A histidine sits in the middle of this site, with much of the nanobody gathered around it. In the starting model, a phenylalanine from CDR1 and a tyrosine and a phenylalanine from the framework all lie against it. Around it, the target offers a helix face that mixes leucines with arginines, and a loop lined with small and nonpolar residues.

The target is an anti-sigma factor antagonist from Actinomycetes, and the binder is a nanobody (VHH). The structures here are computed models, and the outcomes are predicted interface scores, not measured affinities.

Target: MRIERSTRGTVLVVALRGELDGAVASEVHDELDGLVAGGGGGVALDLGGMTYVSSAGLRFLLLVHHHARRRGVRLALAGVRPDVHEVMAATGFIDAFVVADSVDDAVEALVR

Starting nanobody: QVQLQESGGGLVQAGGSLRLSCAASGSLRGLVFMGWYRQAPGKEREFVATIFSVGTTFYADSVKGRFTISRDNAKNTVYLQMNSLKPEDTAVYYCAVELKESGRYAWPTEYWGQGTQVTVSS

The predicted pose of the binder on its target:
């Protein structure tokens, strides 16, 4: 799992690359949580490179969502792959998020 | 508007149990999840448990195996069964619901209860 960050105007773009499981989620927790806390113009989480998510990985994304909400930071998901989206939809997880087809669309939603 | 009322808090000895209830009134159209958070003095409010509208549940690691969230759909009420309580569980417990209206890029809305105190003595 790799985390790549960039900016689009005031929006922080955080890309996740690879598989998100419990061990990886624990490893990246402080980095992602710190990025979300600093995302004053909102955070677009680019999931286009996330090829797999476990149930532990989903729980971790939900914790990031809750933490962002407590800090008044808007968080949008972008580019969720169809097989990952199916898992998120089946658990009801996808309904908690603004989900965009692309990073550009996510950024537009966050700045509106 | 959604109004939330928690009940069931109190003082309990370590190892004991409590059951919290949260009754929701008003429209739950667009319900994503109902859940419980807690805040100890001097700390940030932290996630405890959620139950999604489809029934899926999630728990914080610190309470997994000891706490159980459940929902009575007929009463629009969410419960938190808290077993094997520890002094570290002492906090104000808040009920919350998240609603999200349909539509392109609708942002979720949170509604919060006023909280109920849980105190676990050693």
């Amino acid at each position: 799992m790799r985390i790549e960050r960039s900016t689009r105007g005031t929006v922080l773009v955080v890309a996740l690359r690879g598989e998100l499981d419990g061990a990886v989620a624990s490893e990246v927790h402080d980095e992602l949580d710190g990025l979300v806390a600093g995302g004053g113009g909102g955070v677009a989480l680019d999931l286009g490179g996330m090829t797999y998510v476990s149930s532990a990985g989903l729980r971790f994304l939900l914790l990031v969502h809750h933490h962002a909400r407590r800090r008044g930071v808007r968080l949008a998901l972008a580019g969720v792959r169809p097989d990952v989206h199916e898992v998120m939809a089946a658990t009801g997880f996808i309904d908690a998020f603004v989900v965009a087809d692309s990073v550009d669309d996510a950024v537009e939603a966050l700045v509106r | 508007q959604v109004q939330l009322q928690e009940s069931g808090g109190g003082l309990v000895q370590a190892g004991g149990s409590l059951r919290l209830s949260c009754a929701a009134s008003g429209s739950l159209r667009g319900l994503v999840f109902m859940g419980w958070y807690r805040q100890a003095p001097g700390k940030e409010r932290e996630f405890v448990a959620t139950i999604f509208s489809v029934g899926t549940t999630f728990y914080a690691d610190s309470v997994k195996g000891r706490f159980t969230i459940s929902r009575d759909n007929a009463k629009n009420t969410v419960y938190l069964q808290m077993n094997s309580l520890k002094p570290e569980d002492t906090a104000v417990y808040y009920c919350a619901v998240e609603l999200k209206e349909s539509g392109r890029y609708a942002w979720p809305t949170e509604y919060w209860g006023q909280g109920t105190q849980v105190t676990v003595s050693s």

The central histidine is the target's His66. Nearby are the target's Leu62, His65, Arg69 and Arg70, then Asp95 to Ala100, and finally Ala109 and Leu110. Residues in both chains are numbered sequentially, so the nanobody numbers do not follow an antibody scheme.

Each mutant below is compared with the parent sequence, meaning the best design so far.

## V54Y + W107Q

This mutant changed Val54 in CDR2 and Trp107 in CDR3, and its predicted binding was far weaker. The parent sequence stayed as it was. Trp107 had lain against the target's Arg74, Val98, Ala109 and Leu110, while Val54 made only slight contact with the target. The mutant gave no reliable model, so its new contacts cannot be read. Replacing a large aromatic ring with a polar amide on a largely nonpolar patch may have hurt, but the two mutations were not separated.

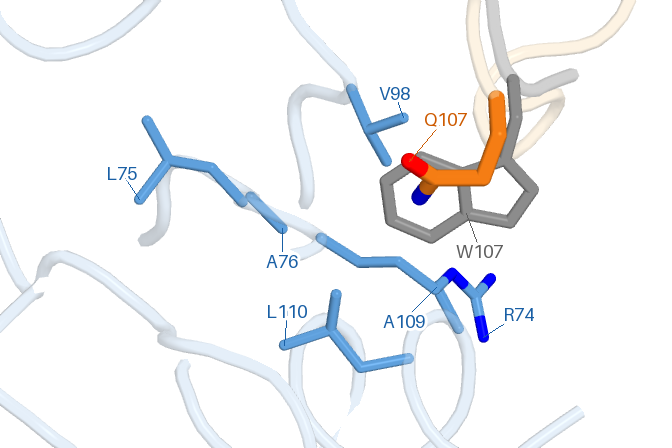
W107Q, with the old side chain in gray, the new one in orange and the target's Arg74, Leu75, Ala76, Val98, Ala109 and Leu110 in blue. In every panel, a dashed line is a polar contact in that particular model; the text follows the consensus of the predictions, so the two can differ.

## F33L + K100A

With Phe33 in CDR1 and Lys100 in CDR3 both shortened, predicted binding was essentially unchanged, and the parent sequence was kept. Phe33 had packed against the target's His66, but Leu33 only brushed Ala96. Lys100 had rested on Val98, and Ala100 made slight contact with Asp95. Elsewhere, the binder's Thr50 now met Leu62, and its Tyr105 met the target's Val99 and Asp105. These new contacts may have offset the lost ones.

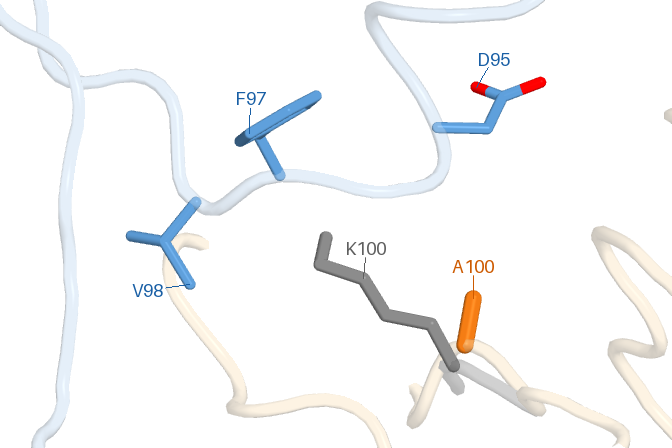
K100A beside the target's Asp95, Phe97 and Val98.

## F33M

Methionine at position 33 in CDR1 was superior by the score, and F33M entered the parent sequence. The side chain moved from the target's His66 to Leu62, where the binder's Thr50 also gained contact. Lys100 now reached Ala96, while Glu110 no longer packed against Arg69. A plausible reason is that nonpolar methionine suits the nonpolar leucine.

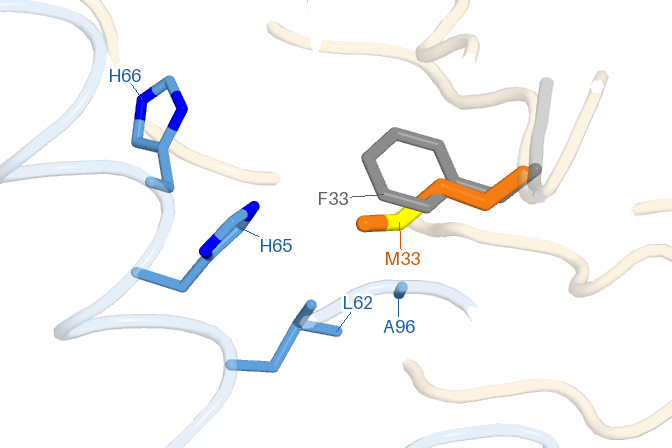
F33M near the target's Leu62, His65, His66 and Ala96.

## T50H

Putting histidine at position 50, at the edge of CDR2, reduced predicted affinity, so threonine stayed. Thr50 had packed against the target's Leu62, whereas His50 lay against His66. The binder also lost a hydrogen bond from the backbone of Arg45 to the target's Arg70, along with the contact between Lys100 and Ala96. The larger, polar ring probably suited this spot less well than small threonine.

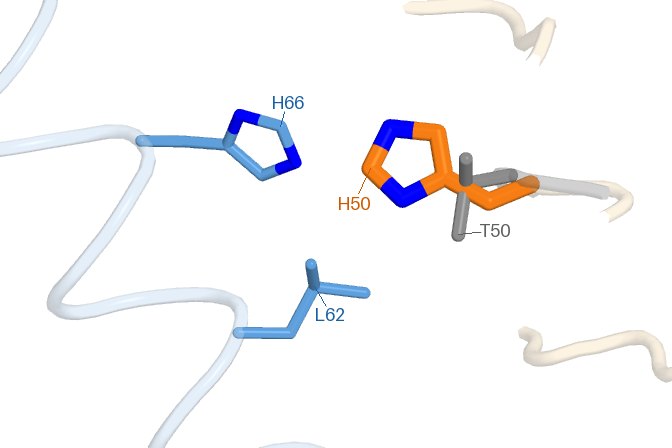
T50H beside the target's Leu62 and His66.

## Y59L

Exchanging Tyr59 in CDR2 for leucine left predicted binding about the same, and the parent sequence did not change. Tyr59 made only marginal contact with the target's Arg59, and so did Leu59. The side chain probably sits too far out for its size or polarity to matter much.

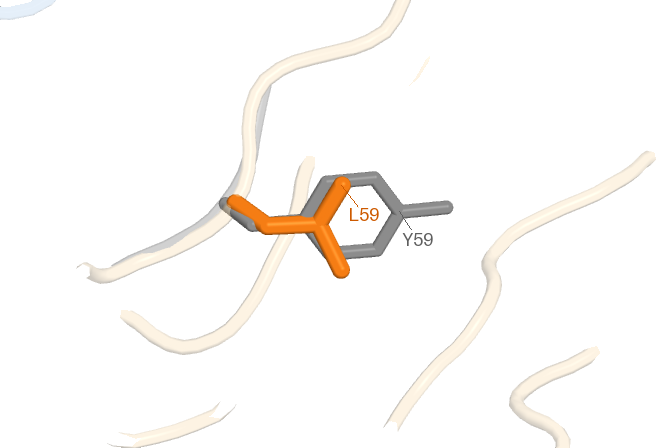
Y59L, with no target residue close enough to be drawn.

## F52Y

Tyrosine in place of Phe52 in CDR2 ranked better than the parent sequence and was carried forward. Phe52 had packed against the target's Leu62, Gly92 and Phe93. Tyr52 kept Leu62, added His65, His66 and Ala96, and formed hydrogen bonds to His65 and to the backbone of His66. The added hydroxyl likely suits this polar pair of histidines.

The whole binder also shifted in the model. Met33 moved from Leu62 to Arg69, Phe47 gained Arg70 and Val54 gained Gly92, while Val32 lost Asp95 and Tyr37 lost His66. Some of the gain may therefore come from the new placement.

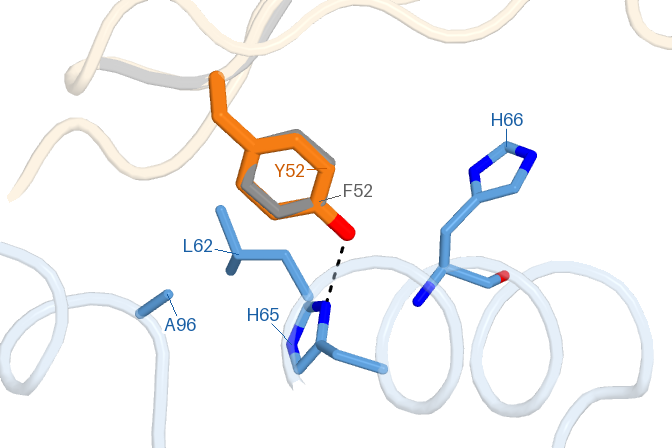
F52Y, with the old binder laid onto the new pose, near the target's Leu62, His65, His66 and Ala96.

## K100R + W107Y

This pair of CDR3 mutations was far inferior by the score, and neither was kept. Lys100 had lain against the target's Phe97, and Arg100 instead formed hydrogen bonds to the backbone of Asp95 and Phe97. Tyr107 kept most of Trp107's neighbors and gained a hydrogen bond to the backbone of Leu75, but lost Ala109. The binder's Tyr105 also picked up the target's Val99 and Asp105. These contacts do not explain so large a drop.

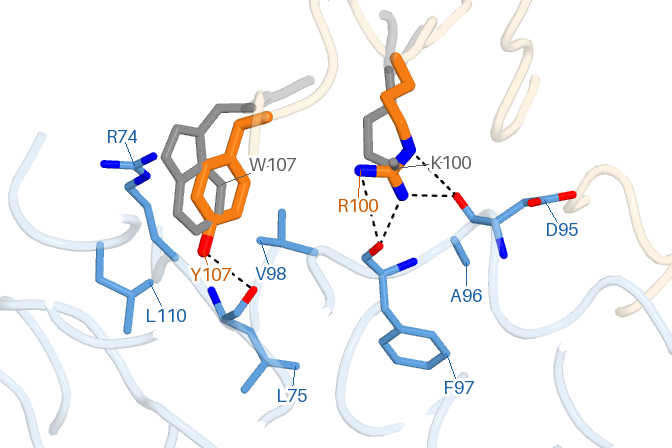
W107Y and K100R with the target's Arg74, Leu75, Asp95, Ala96, Phe97, Val98 and Leu110.

## V32Y + F58L

Changing Val32 in CDR1 and Phe58 in CDR2 together made predicted binding much weaker, and the parent sequence stood. Tyr32 kept Val32's contact with the target's Ala96 and added Asp95. Phe58 had packed against Leu62, Leu63 and His66, while Leu58 kept the two leucines, gained Arg59 and lost His66. Elsewhere, Met33 let go of Arg69, Phe47 of Arg70, and Tyr52 lost its hydrogen bond to His65. Losing an aromatic ring beside His66 may have contributed, but the pair does not show which mutation did the damage.

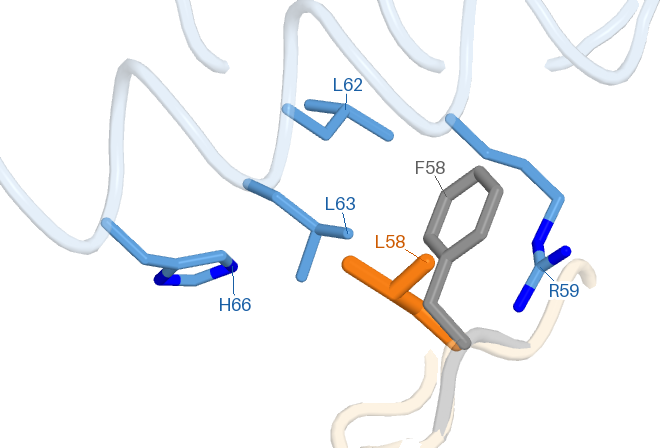
F58L, with the old binder laid onto the new pose, near the target's Arg59, Leu62, Leu63 and His66.

## Y52F + F58A

Two CDR2 aromatics were cut back here, and predicted affinity decreased sharply, leaving the parent sequence in place. Phe52 returned to the target's Leu62, Gly92 and Phe93, without Tyr52's hydrogen bonds. Ala58 made only slight contact with Leu62. The pose shifted again: Met33 went back to Leu62 and Tyr37 to His66, while Phe47 lost Arg70. The missing hydroxyl and the missing ring are both plausible causes, and this mutant cannot separate them.

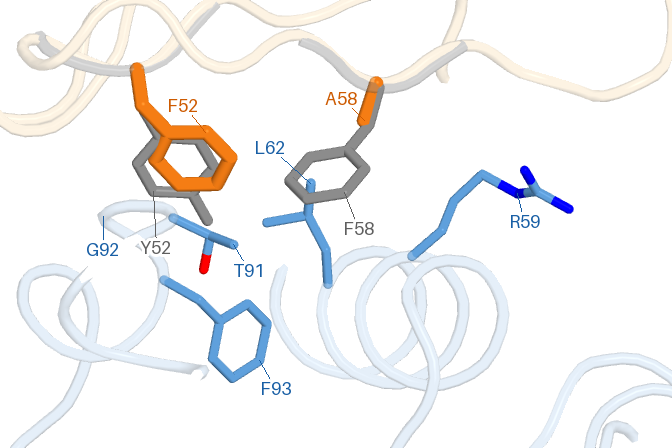
Y52F and F58A, with the old binder laid onto the new pose, near the target's Arg59, Leu62, Thr91, Gly92 and Phe93.

## M33F + T56S

With phenylalanine back at position 33 and serine at position 56 in CDR2, predicted binding was about level with the parent sequence, which was retained. Phe33 packed against the target's Arg69, just as Met33 had. Thr56 had rested on Leu62, and Ser56 touched Leu62 and Phe93 only lightly. Lys100 gained a hydrogen bond to the backbone of Phe97, and the binder's Tyr105 gained one to the target's Asp105. Both swaps were modest in size and character, which fits the flat result.

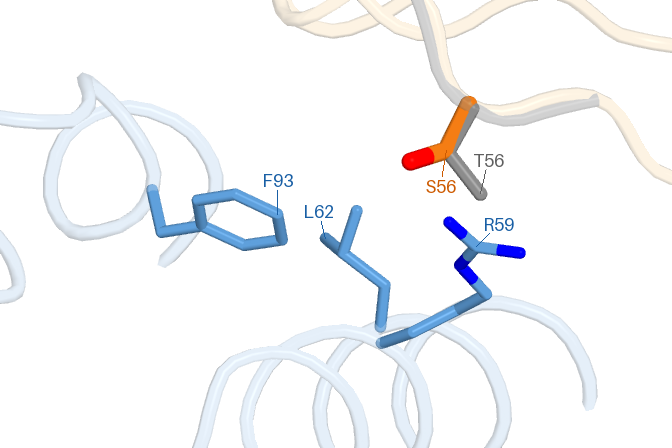
T56S near the target's Arg59, Leu62 and Phe93.

## K100R + Y105L

This CDR3 pair gave stronger predicted binding, and both mutations joined the parent sequence. Arg100 kept Lys100's contact with the target's Phe97 and added hydrogen bonds to the backbone of Asp95, Ala96 and Phe97. Leu105 held the same neighbors as Tyr105: Val98, Ala100 and Ala109. Arginine's added hydrogen bonds are a reasonable explanation, but nonpolar leucine may have helped too. K100R had also appeared in a much weaker mutant, alongside W107Y.

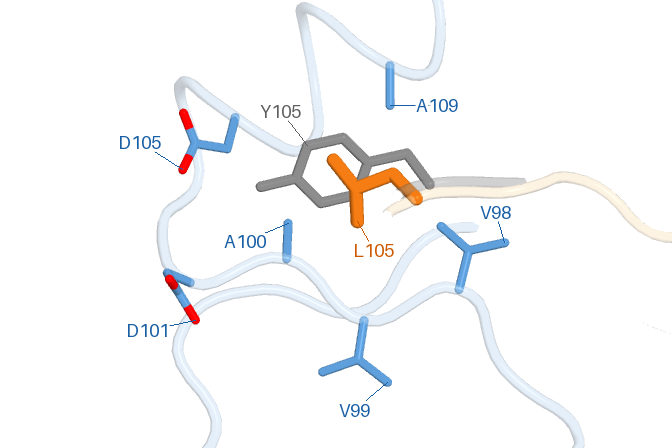
Y105L among the target's Val98, Val99, Ala100, Asp101, Asp105 and Ala109.

## Y52H + A106L

Histidine at position 52 in CDR2, combined with leucine at position 106 in CDR3, ranked far worse, and neither was adopted. His52 kept only the target's Leu62, losing Tyr52's hydrogen bonds and its contacts with His65, His66 and Ala96. Leu106 packed against Ala109, where Ala106 had only grazed Val98. Val32 and Met33 also lost their contacts. The smaller ring at position 52 probably could not replace tyrosine, though A106L may share the blame.

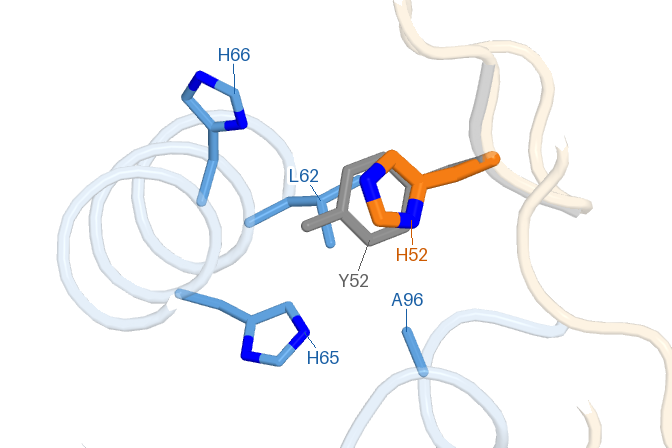
Y52H near the target's Leu62, His65, His66 and Ala96.

## T56W + A106V

Tryptophan at position 56 and valine at position 106 together reduced predicted binding, so the parent sequence held. Trp56 kept the target's Leu62 and added Arg59, while Val106 grazed Val98 much as Ala106 had. Meanwhile Met33 lost Arg69, and Tyr52 lost its hydrogen bond to His65. The bulk of tryptophan may have disturbed these neighbors, but the two mutations were not tested apart.

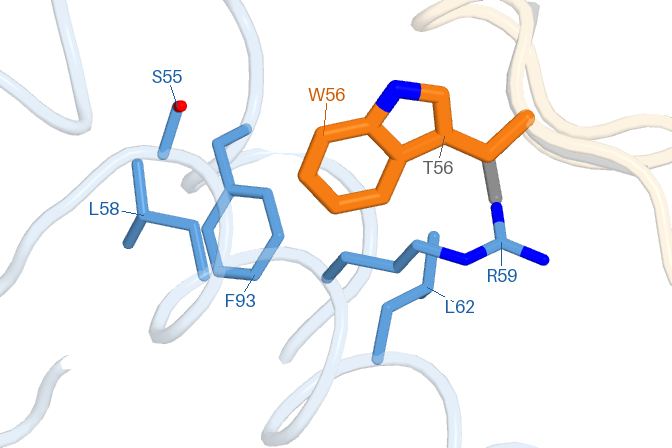
T56W near the target's Ser55, Leu58, Arg59, Leu62 and Phe93.

## S53K + W107F

Lysine at position 53 in CDR2 and phenylalanine at position 107 in CDR3 together improved predicted binding, and both were carried forward. Ser53 had made slight contact with the target's Gly92 and Asp95, and Lys53 formed a salt bridge with Asp95. Phe107 kept all of Trp107's packing, against Arg74, Leu75, Val98, Ala109 and Leu110, but lost a hydrogen bond to the backbone of Ala109. Leu105 gave up Val98 and Ala109. The new pairing of opposite charges is the likeliest source of the gain, though the mutations were not separated.

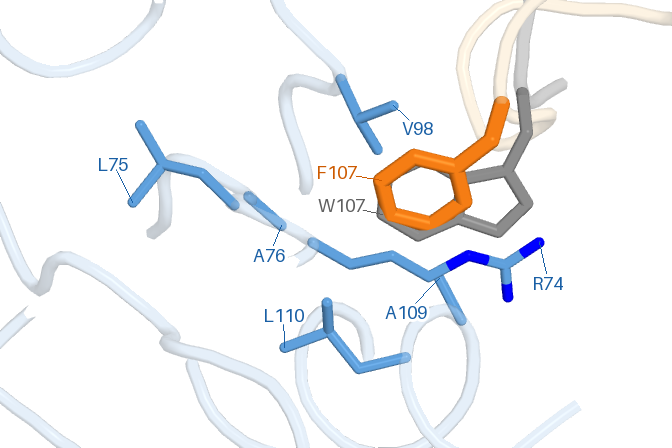
W107F against the target's Arg74, Leu75, Ala76, Val98, Ala109 and Leu110.

## E98W

Replacing Glu98 in CDR3 with tryptophan made the design far inferior by the score, and glutamate stayed. Glu98 had packed against the target's Arg69 and formed a salt bridge with it. Trp98 touched more of the surface, meeting His65, His66, Arg69 and Ala96, but had no charge to offer the arginine. Met33 also lost Arg69, Phe47 lost Arg70, and Tyr52 lost its hydrogen bond to His65. The missing negative charge probably mattered more than the added packing.

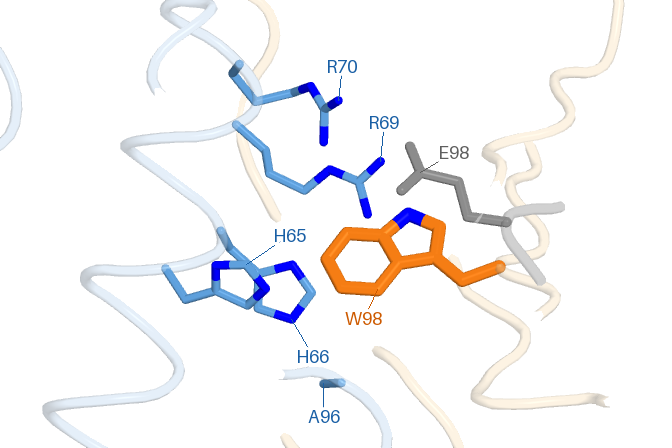
E98W near the target's His65, His66, Arg69, Arg70 and Ala96.

## F107E

Glutamate in place of Phe107 in CDR3 weakened predicted binding, and the parent sequence was unchanged. Glu107 formed a salt bridge with the target's Arg74, but gave up Leu75, Val98, Ala109 and Leu110. One new charge pair apparently did not make up for removing a nonpolar ring from a mostly nonpolar patch.

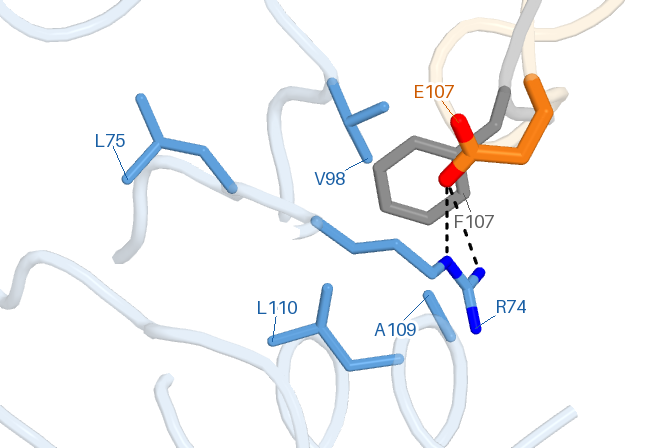
F107E near the target's Arg74, Leu75, Val98, Ala109 and Leu110.

## F58I + R100G

With isoleucine at position 58 and glycine at position 100, predicted affinity fell a long way, and neither mutation was kept. Ile58 held on to the target's Leu63 and His66 but lost Leu62. Gly100 had no lasting contact, so Arg100's hydrogen bonds to the backbone of Asp95 and Phe97 disappeared, as did its packing against Val98. Glu110 also lost its salt bridge with Arg69. Removing both an aromatic ring and a long polar side chain plausibly hurt, in unknown proportion.

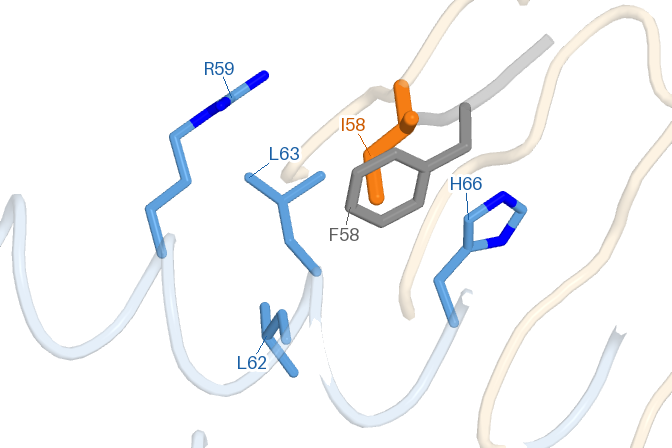
F58I near the target's Arg59, Leu62, Leu63 and His66.

## K53R + L105P

Arginine at position 53 and proline at position 105 together ranked worse than the parent sequence, which stayed in place. Arg53 kept the salt bridge with the target's Asp95. Leu105 had packed against Ala100, and Pro105 instead formed a hydrogen bond from its backbone to the target's Arg112. Since the charge at position 53 was preserved, the loss of leucine's nonpolar contact is the more plausible cause, though this is unproven.

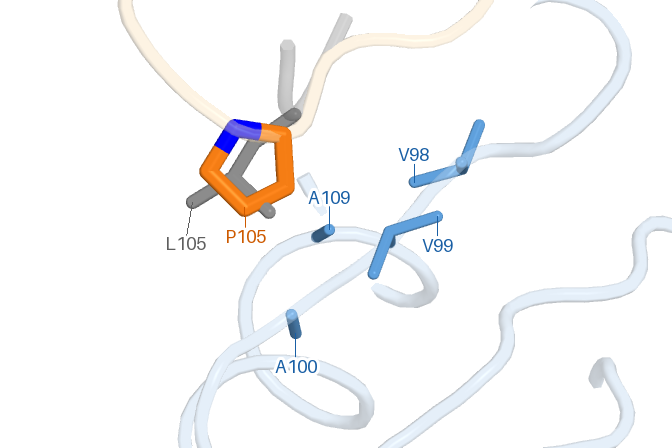
L105P near the target's Val98, Val99, Ala100 and Ala109.

## The best design

The best design was the parent sequence that emerged from S53K + W107F. It carries F33M, F52Y, S53K, K100R, Y105L and W107F, and its predicted binding is far stronger than that of the starting nanobody.

Final nanobody: QVQLQESGGGLVQAGGSLRLSCAASGSLRGLVMMGWYRQAPGKEREFVATIYKVGTTFYADSVKGRFTISRDNAKNTVYLQMNSLKPEDTAVYYCAVELRESGRLAFPTEYWGQGTQVTVSS

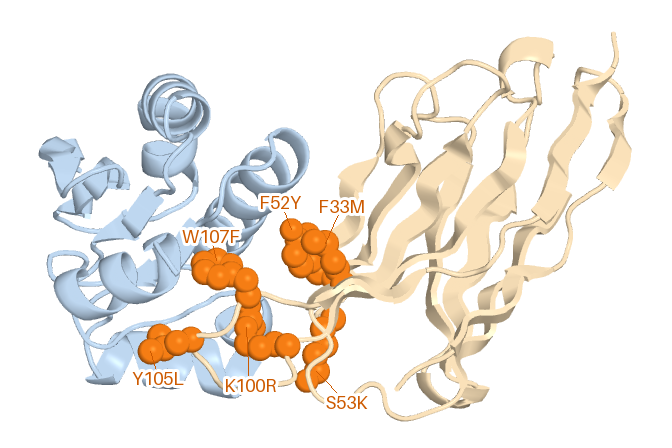
The whole final complex, with the target in pale blue, the binder in pale orange and the side chains that differ from the start as orange spheres.

## What this target wants from a binder

The predictions favor tyrosine at position 52, where it can both pack and hydrogen-bond around His65 and His66. Phenylalanine ranked lower in the direct comparison, and histidine appeared only in a much weaker double mutant. Position 58 seems to want phenylalanine against Leu62, Leu63 and His66. Leucine, alanine and isoleucine all appeared in far weaker mutants, though always with a second mutation.

Position 107 needs a nonpolar aromatic against Val98, Ala109 and Leu110. Phenylalanine and tryptophan both served, while glutamate alone was worse. Glutamine and tyrosine fared badly in pairs.

Charge should match the target's. Glutamate at position 98 suits Arg69, and an uncharged tryptophan there was costly. A positive side chain at position 53 can reach Asp95, though its benefit was never isolated. Arginine at position 100 can hydrogen-bond to the loop backbone, but it appeared in both stronger and weaker pairs.

Position 33 accepts nonpolar side chains, with methionine favored over phenylalanine in the one direct test. Leucine looks suitable at position 105 and proline doubtful. Small threonine is the safer choice at positions 50 and 56, and position 59 appears to matter little. What the predictions most clearly advise against is giving up the ring at 107 or the negative charge at 98 in exchange for other contacts.